# Refining a minibinder against an NYN domain protein

The starting design is a 63-residue minibinder that lays its second and third helices against a largely helical face of an NYN domain-containing protein from Oscillatoriales. The structures are computed, as is every verdict on whether binding rises, falls or holds steady.

Target sequence, possibly a single domain: MNTHKYQSKNSQELKAIFWDYENVPQFNIASDLLKFSHQRGNVGASNAYSCNLDKKAKNHLQKQGFECIQVENPNKKNKNAVDFQIAIDCFKPIKTNSYPDEIILVTGDCYSLIVQENLKSENRKLIVFARRGSDCHSLKKEVDEFYYIDELPKLVINWGAETLPTDSYISYEEAVKCLIEAIQTASKSGKSTTIGLIAKLMCNNSKFPNYKNVSSIRKPDGSKFSKFTKFIDRVIEKGIIRKINQEIILVDEMKPN

Starting binder: MTKEEIKKEMKDIIDEASKSDNKAMRNFADWMEGILEKQEDDDVELYYKKFKKLFNLMKERSQ

Predicted structure:
Amino acid sequence: MNTHKYQSKNSQELKAIFWDYENVPQFNIASDLLKFSHQRGNVGASNAYSCNLDKKAKNHLQKQGFECIQVENPNKKNKNAVDFQIAIDCFKPIKTNSYPDEIILVTGDCYSLIVQENLKSENRKLIVFARRGSDCHSLKKEVDEFYYIDELPKLVINWGAETLPTDSYISYEEAVKCLIEAIQTASKSGKSTTIGLIAKLMCNNSKFPNYKNVSSIRKPDGSKFSKFTKFIDRVIEKGIIRKINQEIILVDEMKPN
Amino acid sequence: MTKEEIKKEMKDIIDEASKSDNKAMRNFADWMEGILEKQEDDDVELYYKKFKKLFNLMKERSQ
């Protein structure tokens, strides 16, 4: 039964993302998964499951807001360890002590059919993202919505076009990367790395479209910086940059490596 | 429990689930049959606890 008021249908719904990282080991899709999920409602859980998650992937996923769940697999003999854990978690309330209205399950494995049937009986929805060529044959016909991972950029493109910058934000760590690139750009151009020029270059960097100004930055606790200089002071405290004679300099440029 | 006792209990659960009126239980049976076909006897103990937990959760939710 379709409703003609689809905006109100999705605005209050609770979502949870359960990501089988063993099946879909592509941490770079994390941002698009979150954008897709936020288009549909409130994201109450974002979990990524692995038996052995490398440091780069773990750091990236955590910076995006994913909880990285280490699944025990003694002697690496349980080829379905992640599958069982995800299936179990889909039947339990998430951390807010609520059951999600929609589950976004990132796997092509057939155990997702078990999740589908139980969610359907409770009037809840399953959305599956799978790698092309590794999906279970019947999965596409059985789940409420099915997408291939390579379709994900297309699914979120209207979000970016219709979402005005006022709701955009980036993590502190992404803002630090943006800052480093601004300093490098200014130095390569032979310009002074003054705070004003750096602030301008950060705003104009197309690699970081969610950075509009310092108020776009979210600290790990969700709070904001009141002034750009406060952000710079924090990065100085962390030892990443120094301020010398009104210029901002990268500390890493002074190391032998 | 011995590995033979675990396998017997898992097979009994799979048989029960395969005859269920609940499609989710039948899908569970199919999934578990596939796992047992691929797993060596030594691996069955690694799955047993989570297998049982999931089956019990599904039974509770289907009532």

Binder helix 2 lies across target Phe84, Ile114 and Glu117, while helix 3 runs from target Lys77 past Phe84 and Ile88 to Phe91. Each variant is built on, and compared with, the current lead, initially this design.

## p.Lys23Asn and p.Trp31Tyr

Problem: Binder Lys23 pairs with target Glu142, and Trp31 touches target Asp83, Phe84, Tyr111 and Ile114. Can smaller side chains serve?

Solution: The variant ranks worse and cannot be placed reliably. Losing the charge or shrinking the ring could be responsible.

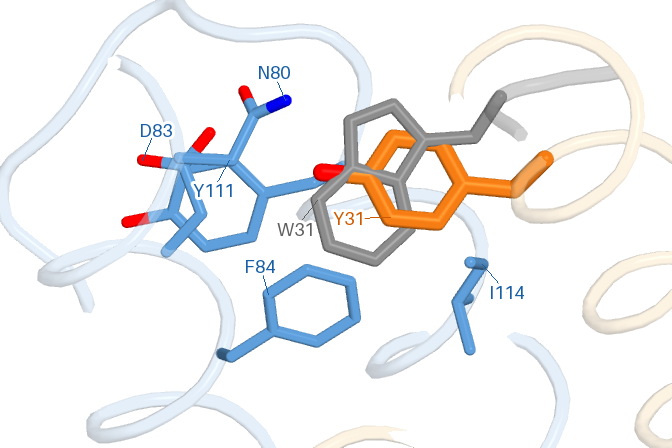
p.Trp31Tyr near target Phe84, Tyr111 and Ile114, with the old side chain gray, the new orange and target residues blue. Here and below, any dashes link polar atoms that lie close in one sampled model; a bond that most other predictions lack is treated as absent in the text.

## p.Asp43Gly and p.Phe51Arg

Problem: Binder Asp43 meets target Lys77, and Phe51 meets target Phe84. What do glycine and arginine bring?

Solution: They give a poorer predicted binder with an uncertain pose. Glycine may loosen the helix, and arginine may suit its aromatic neighbor badly.

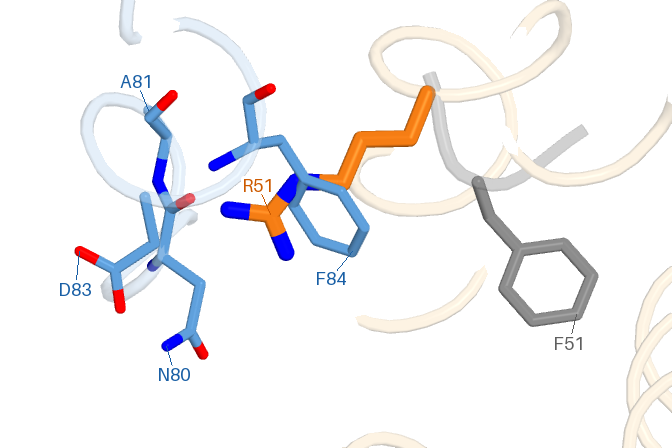
p.Phe51Arg, overlaid on the earlier pose, near target Asn80 and Phe84.

## p.Ile35Arg and p.Leu54Phe

Problem: Binder Ile35 touches target Asn80 and Phe84; Leu54 touches target Ala87 and Ile88. How do larger residues fare?

Solution: This pair scores below the current lead. Crowding is plausible, but no dependable pose confirms it.

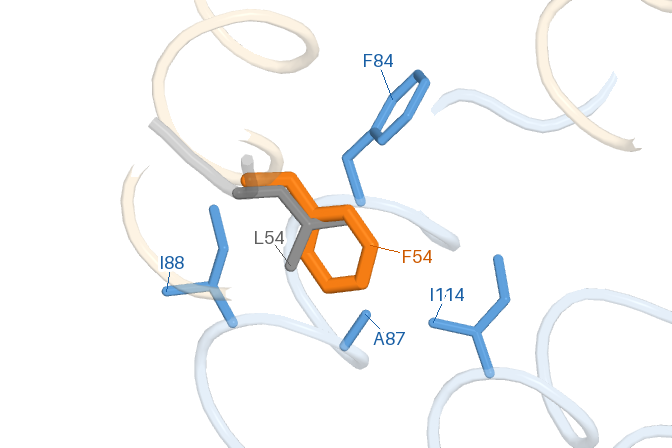
p.Leu54Phe beside target Ala87 and Ile88.

## p.Tyr47Phe and p.Phe51Trp

Problem: Binder Tyr47 hydrogen-bonds to target Asn78 and the Lys79 backbone and, like Phe51, touches target Phe84. What if both rings change?

Solution: The variant underperforms in silico, its placement unresolved. Phenylalanine lacks the hydrogen-bonding hydroxyl, and tryptophan may be too bulky.

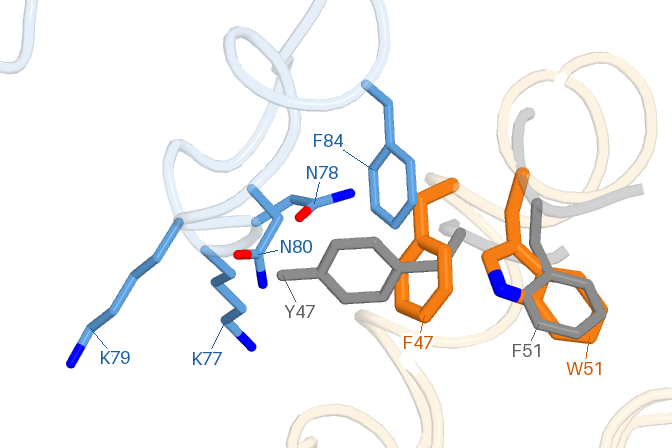
p.Tyr47Phe and p.Phe51Trp near target Asn78, Lys79 and Phe84.

## p.Leu54Phe and p.Arg61Lys

Problem: Binder Leu54 rests against target Ile88, while Arg61 bonds to the target's Phe91 backbone and Glu122. Are similar residues interchangeable here?

Solution: Binding is predicted to be weaker, and the pose is doubtful. Lysine keeps the charge but lacks arginine's broad hydrogen-bonding head, though Phe54 could equally be the cause.

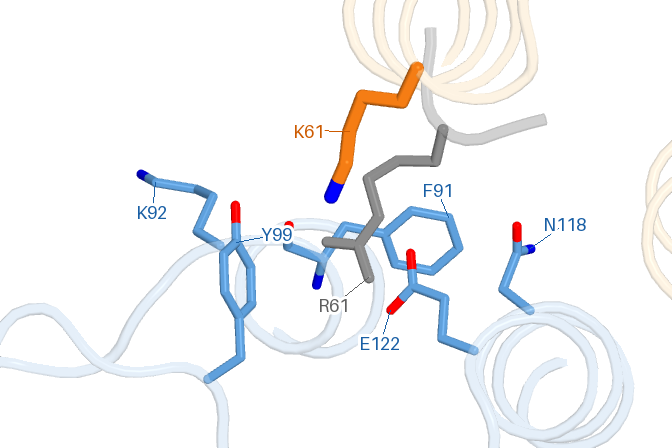
p.Arg61Lys, overlaid on the earlier pose, near target Phe91 and Glu122.

## p.Asp43Asn and p.Tyr47Asn

Problem: Binder Asp43 and Tyr47 face the target loop around Lys77 and Asn78. What happens with asparagine at both?

Solution: The variant ranks far better and becomes the current lead. Asn43 hydrogen-bonds to target Asn75, and Asn47 to target Asn78 while still touching Phe84. Compact amides, which both donate and accept hydrogen bonds, probably suit this asparagine-rich loop.

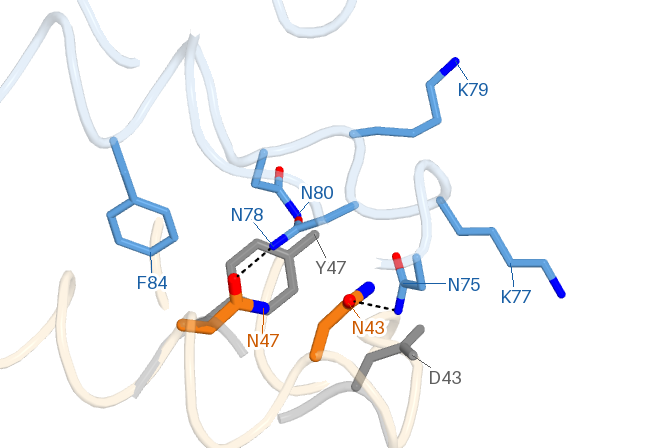
p.Asp43Asn and p.Tyr47Asn near target Asn75, Asn78 and Phe84.

## p.Asn47His and p.Phe51Tyr

Problem: Binder Asn47 bonds to target Asn78, and Phe51 now only grazes target Phe84. Do polar rings fit?

Solution: The result is a far poorer predicted binder with no trustworthy pose. Both replacements add bulk, which may disturb the fit beside the loop.

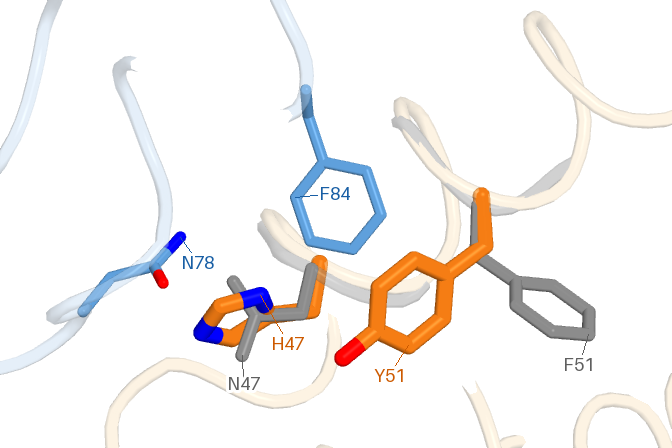
p.Asn47His and p.Phe51Tyr beside target Asn78 and Phe84.

## p.Leu46His and p.Lys50Met

Problem: Binder Leu46 touches target Pro74; Lys50 lies along target Phe84 and Ile88 and hydrogen-bonds to Gln85. What if polarity shifts from position 50 to 46?

Solution: The variant outperforms the current lead in silico and succeeds it. His46 keeps the Pro74 contact and bonds to target Asn78. Met50 gives up the Gln85 bond, but an uncharged chain may sit more comfortably on Phe84 and Ile88.

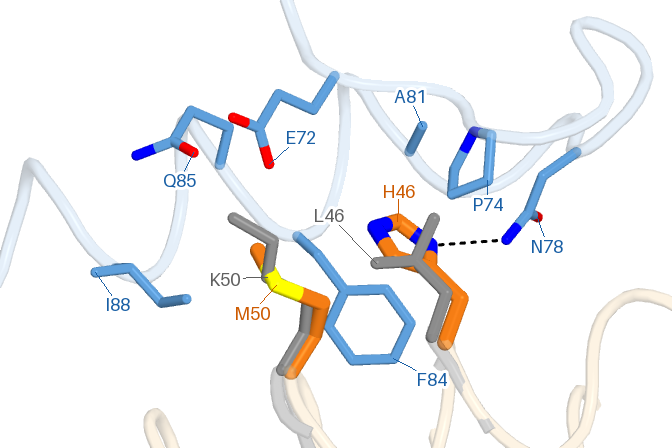
p.Leu46His and p.Lys50Met near target Pro74, Asn78, Phe84 and Ile88.

## p.Ile35Gln and p.Arg61Gly

Problem: Binder Ile35 meets target Asn80 and Phe84, and Arg61 engages target Phe91, Tyr99 and Glu122. How do glutamine and glycine compare?

Solution: They score far below the current lead. Gln35 hydrogen-bonds to Asn80 but leaves Phe84, and Gly61 holds no lasting contact. The new bond apparently cannot offset these losses.

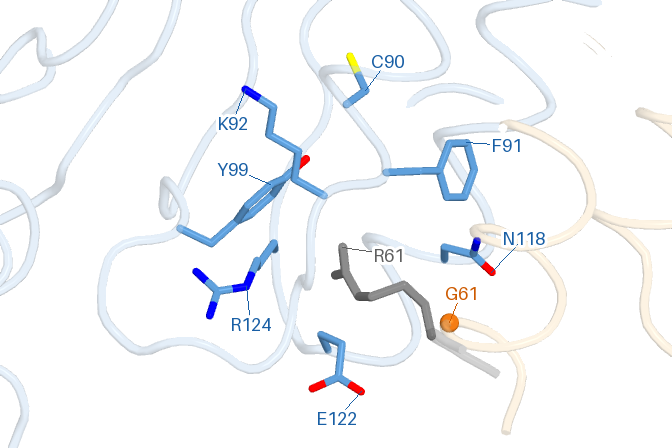
p.Arg61Gly near target Phe91, Tyr99 and Glu122.

## p.Ile35Met and p.Met50Ser

Problem: Binder Ile35 and Met50 both touch target Phe84, and Met50 also reaches Ile88. What follows from reshaping one and shortening the other?

Solution: The variant ranks about the same, so the current lead stays. Met35 loses Phe84 and Ser50 loses Ile88, while binder Phe51 settles against Phe84, perhaps compensating.

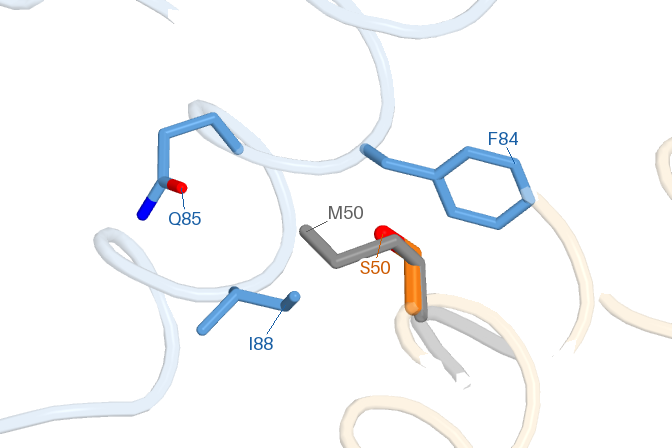
p.Met50Ser beside target Phe84, Gln85 and Ile88.

## p.Asn27Ala and p.Asp30Lys

Problem: Binder Asn27 touches target Ile114, whereas Asp30 has no persistent partner. Do these replacements matter?

Solution: The variant is predicted to bind more tightly and is carried forward. Ala27 stays on Ile114, Lys30 remains unengaged, and binder Ala24 reaches target Asn118, although binder Lys23 loses its salt bridges. Alanine may better match the nonpolar isoleucine and steady the helix; contacts reveal no role for Lys30.

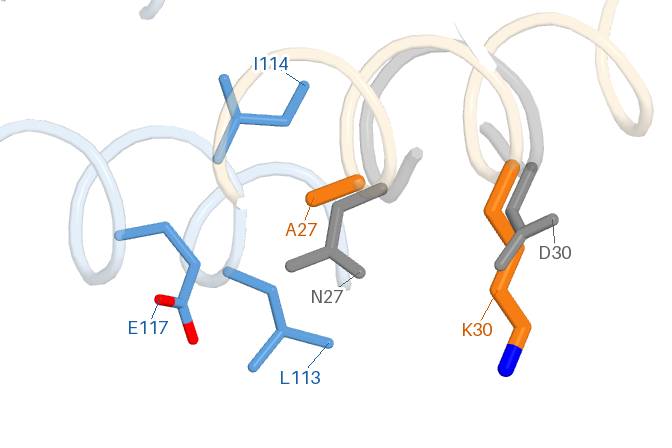
p.Asn27Ala and p.Asp30Lys near target Ile114 and Glu117.

## p.Ala24Ile and p.Asn43Asp

Problem: Binder Ala24 adjoins target Glu117 and Asn118, and Asn43 adjoins target Asn78. What do added bulk and a restored charge do?

Solution: The design ranks worse. Ile24 additionally reaches target Phe91 and Asp43 keeps Asn78, but binder Arg61 slips off target Tyr99. These shifts offer no clear explanation.

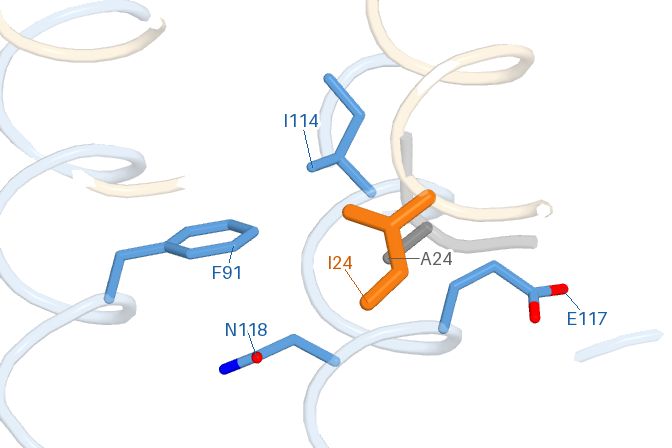
p.Ala24Ile near target Phe91, Glu117 and Asn118.

## p.Phe51Ala and p.Leu57Ala

Problem: Binder Phe51 brushes target Phe84, and Leu57 contacts target Ile88 and Lys92. What happens when both are trimmed?

Solution: This better predicted binder becomes the current lead. Ala51 sits against Phe84, Ala57 just skims target Phe91, and binder Arg61 gains a hydrogen bond to the target's Cys90 backbone. Binder Lys53 also parts from the like-charged target Lys92. Less bulk may let helix 3 seat better.

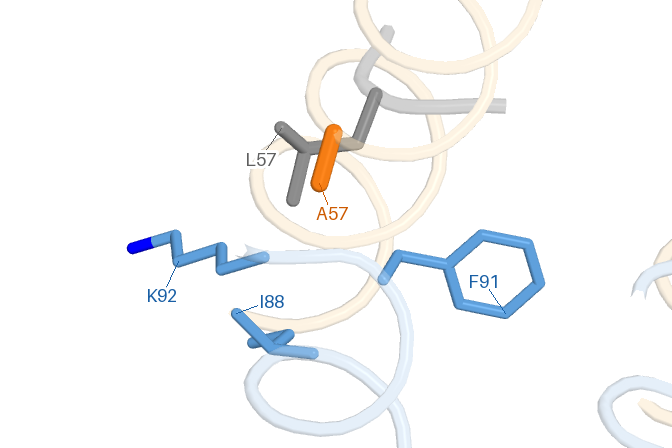
p.Leu57Ala near target Ile88, Phe91 and Lys92.

## p.Asn43Leu and p.Leu54Gln

Problem: Binder Asn43 bonds to target Asn75, while Leu54 nestles among target Ala87, Ile88 and Phe91. Can polar and nonpolar trade places?

Solution: Predicted binding is far weaker. Leu43 forfeits the Asn75 bond, and Gln54 bonds to the Ile88 backbone but loses Phe91. Each seems mismatched to its surroundings.

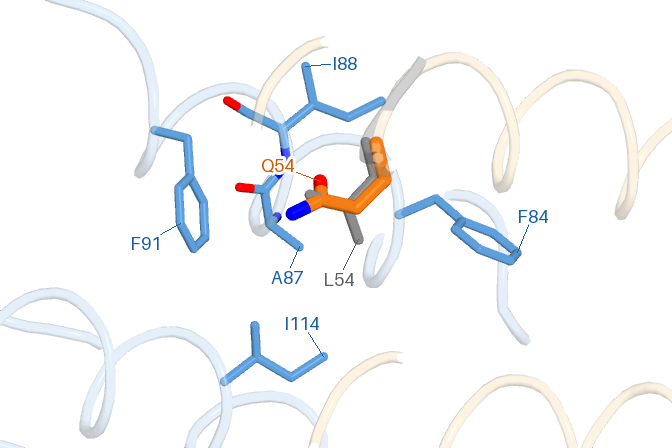
p.Leu54Gln among target Ala87, Ile88 and Phe91.

## p.Lys53Gln and p.Arg61Phe

Problem: Binder Lys53 touches target Ile88; Arg61 bonds to target Glu122 and the Cys90 and Phe91 backbone, close to the positive Arg124. What if both lose their charge?

Solution: The variant underperforms in silico. Gln53 keeps Ile88, and Phe61 lies against target Phe91, Tyr99, Asn118 and Glu122. That packing probably cannot repay the missing hydrogen bonds and salt bridge.

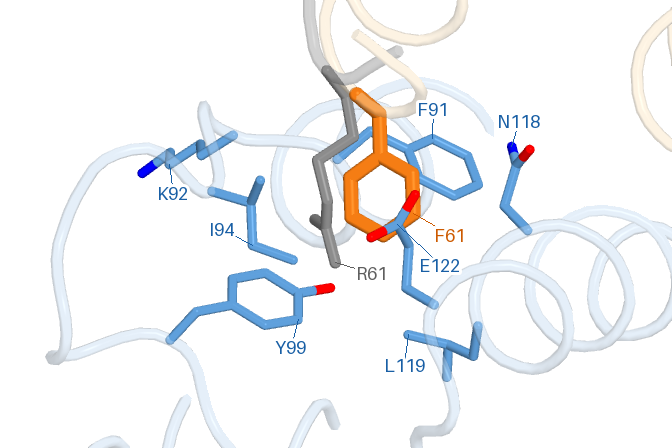
p.Arg61Phe near target Phe91, Tyr99 and Glu122.

## p.Ile35Phe and p.Met50Lys

Problem: Binder Ile35 and Met50 both border target Phe84. How does it receive a ring and a returning lysine?

Solution: The pair ranks far worse. Phe35 keeps target Asn80 and Phe84 and Lys50 regains the bond to target Gln85, but binder Arg61 loses its bond to target Cys90. Bulk or charge beside Phe84 may unsettle the fit.

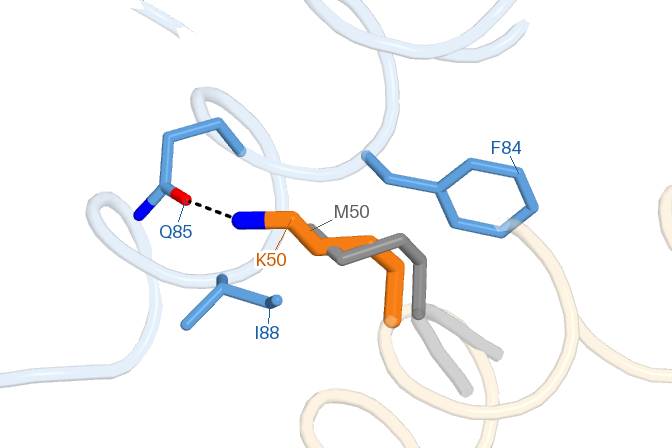
p.Met50Lys beside target Phe84, Gln85 and Ile88.

## What the target wants

The best design carries p.Asn27Ala, p.Asp30Lys, p.Asp43Asn, p.Leu46His, p.Tyr47Asn, p.Lys50Met, p.Phe51Ala and p.Leu57Ala. It ranks far better than the start, with a confidently modelled interface.

Final binder: MTKEEIKKEMKDIIDEASKSDNKAMRAFAKWMEGILEKQEDDNVEHNYKMAKKLFNAMKERSQ

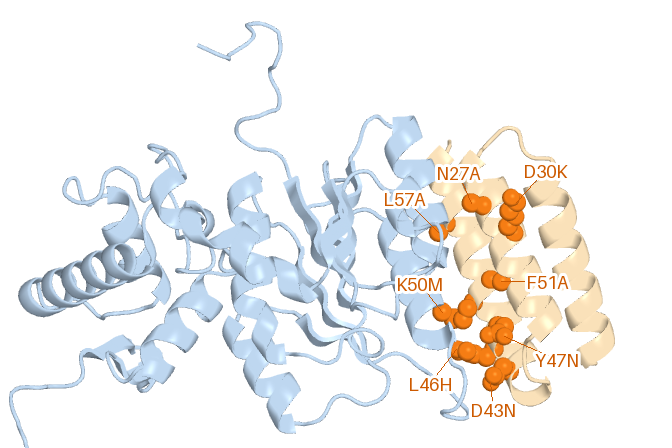
The final complex, with the target pale blue, the binder pale orange and side chains differing from the start as orange spheres.

Replacements always came in pairs, so individual preferences are inferred. The predictions favor nonpolar cover for target Phe84, Ile88, Phe91 and Ile114, supplied by binder Phe28, Trp31, Met32, Ile35, Leu54 and Met58. They also favor alanine at binder positions 27, 51 and 57, and an uncharged residue at 50.

The target loop from Glu72 to Asn78 appears to prefer neutral hydrogen-bonding partners: binder Asn43, His46 and Asn47. At the other end, binder Arg61 ties together target Glu122 and the Cys90 and Phe91 backbone, and every variant replacing it ranks worse.

The predictions discourage large side chains at binder position 51, substitutes for Leu54, and charged, polar or aromatic residues at 35. An extra hydrogen bond does not ensure tighter predicted binding when nonpolar contact is given up for it.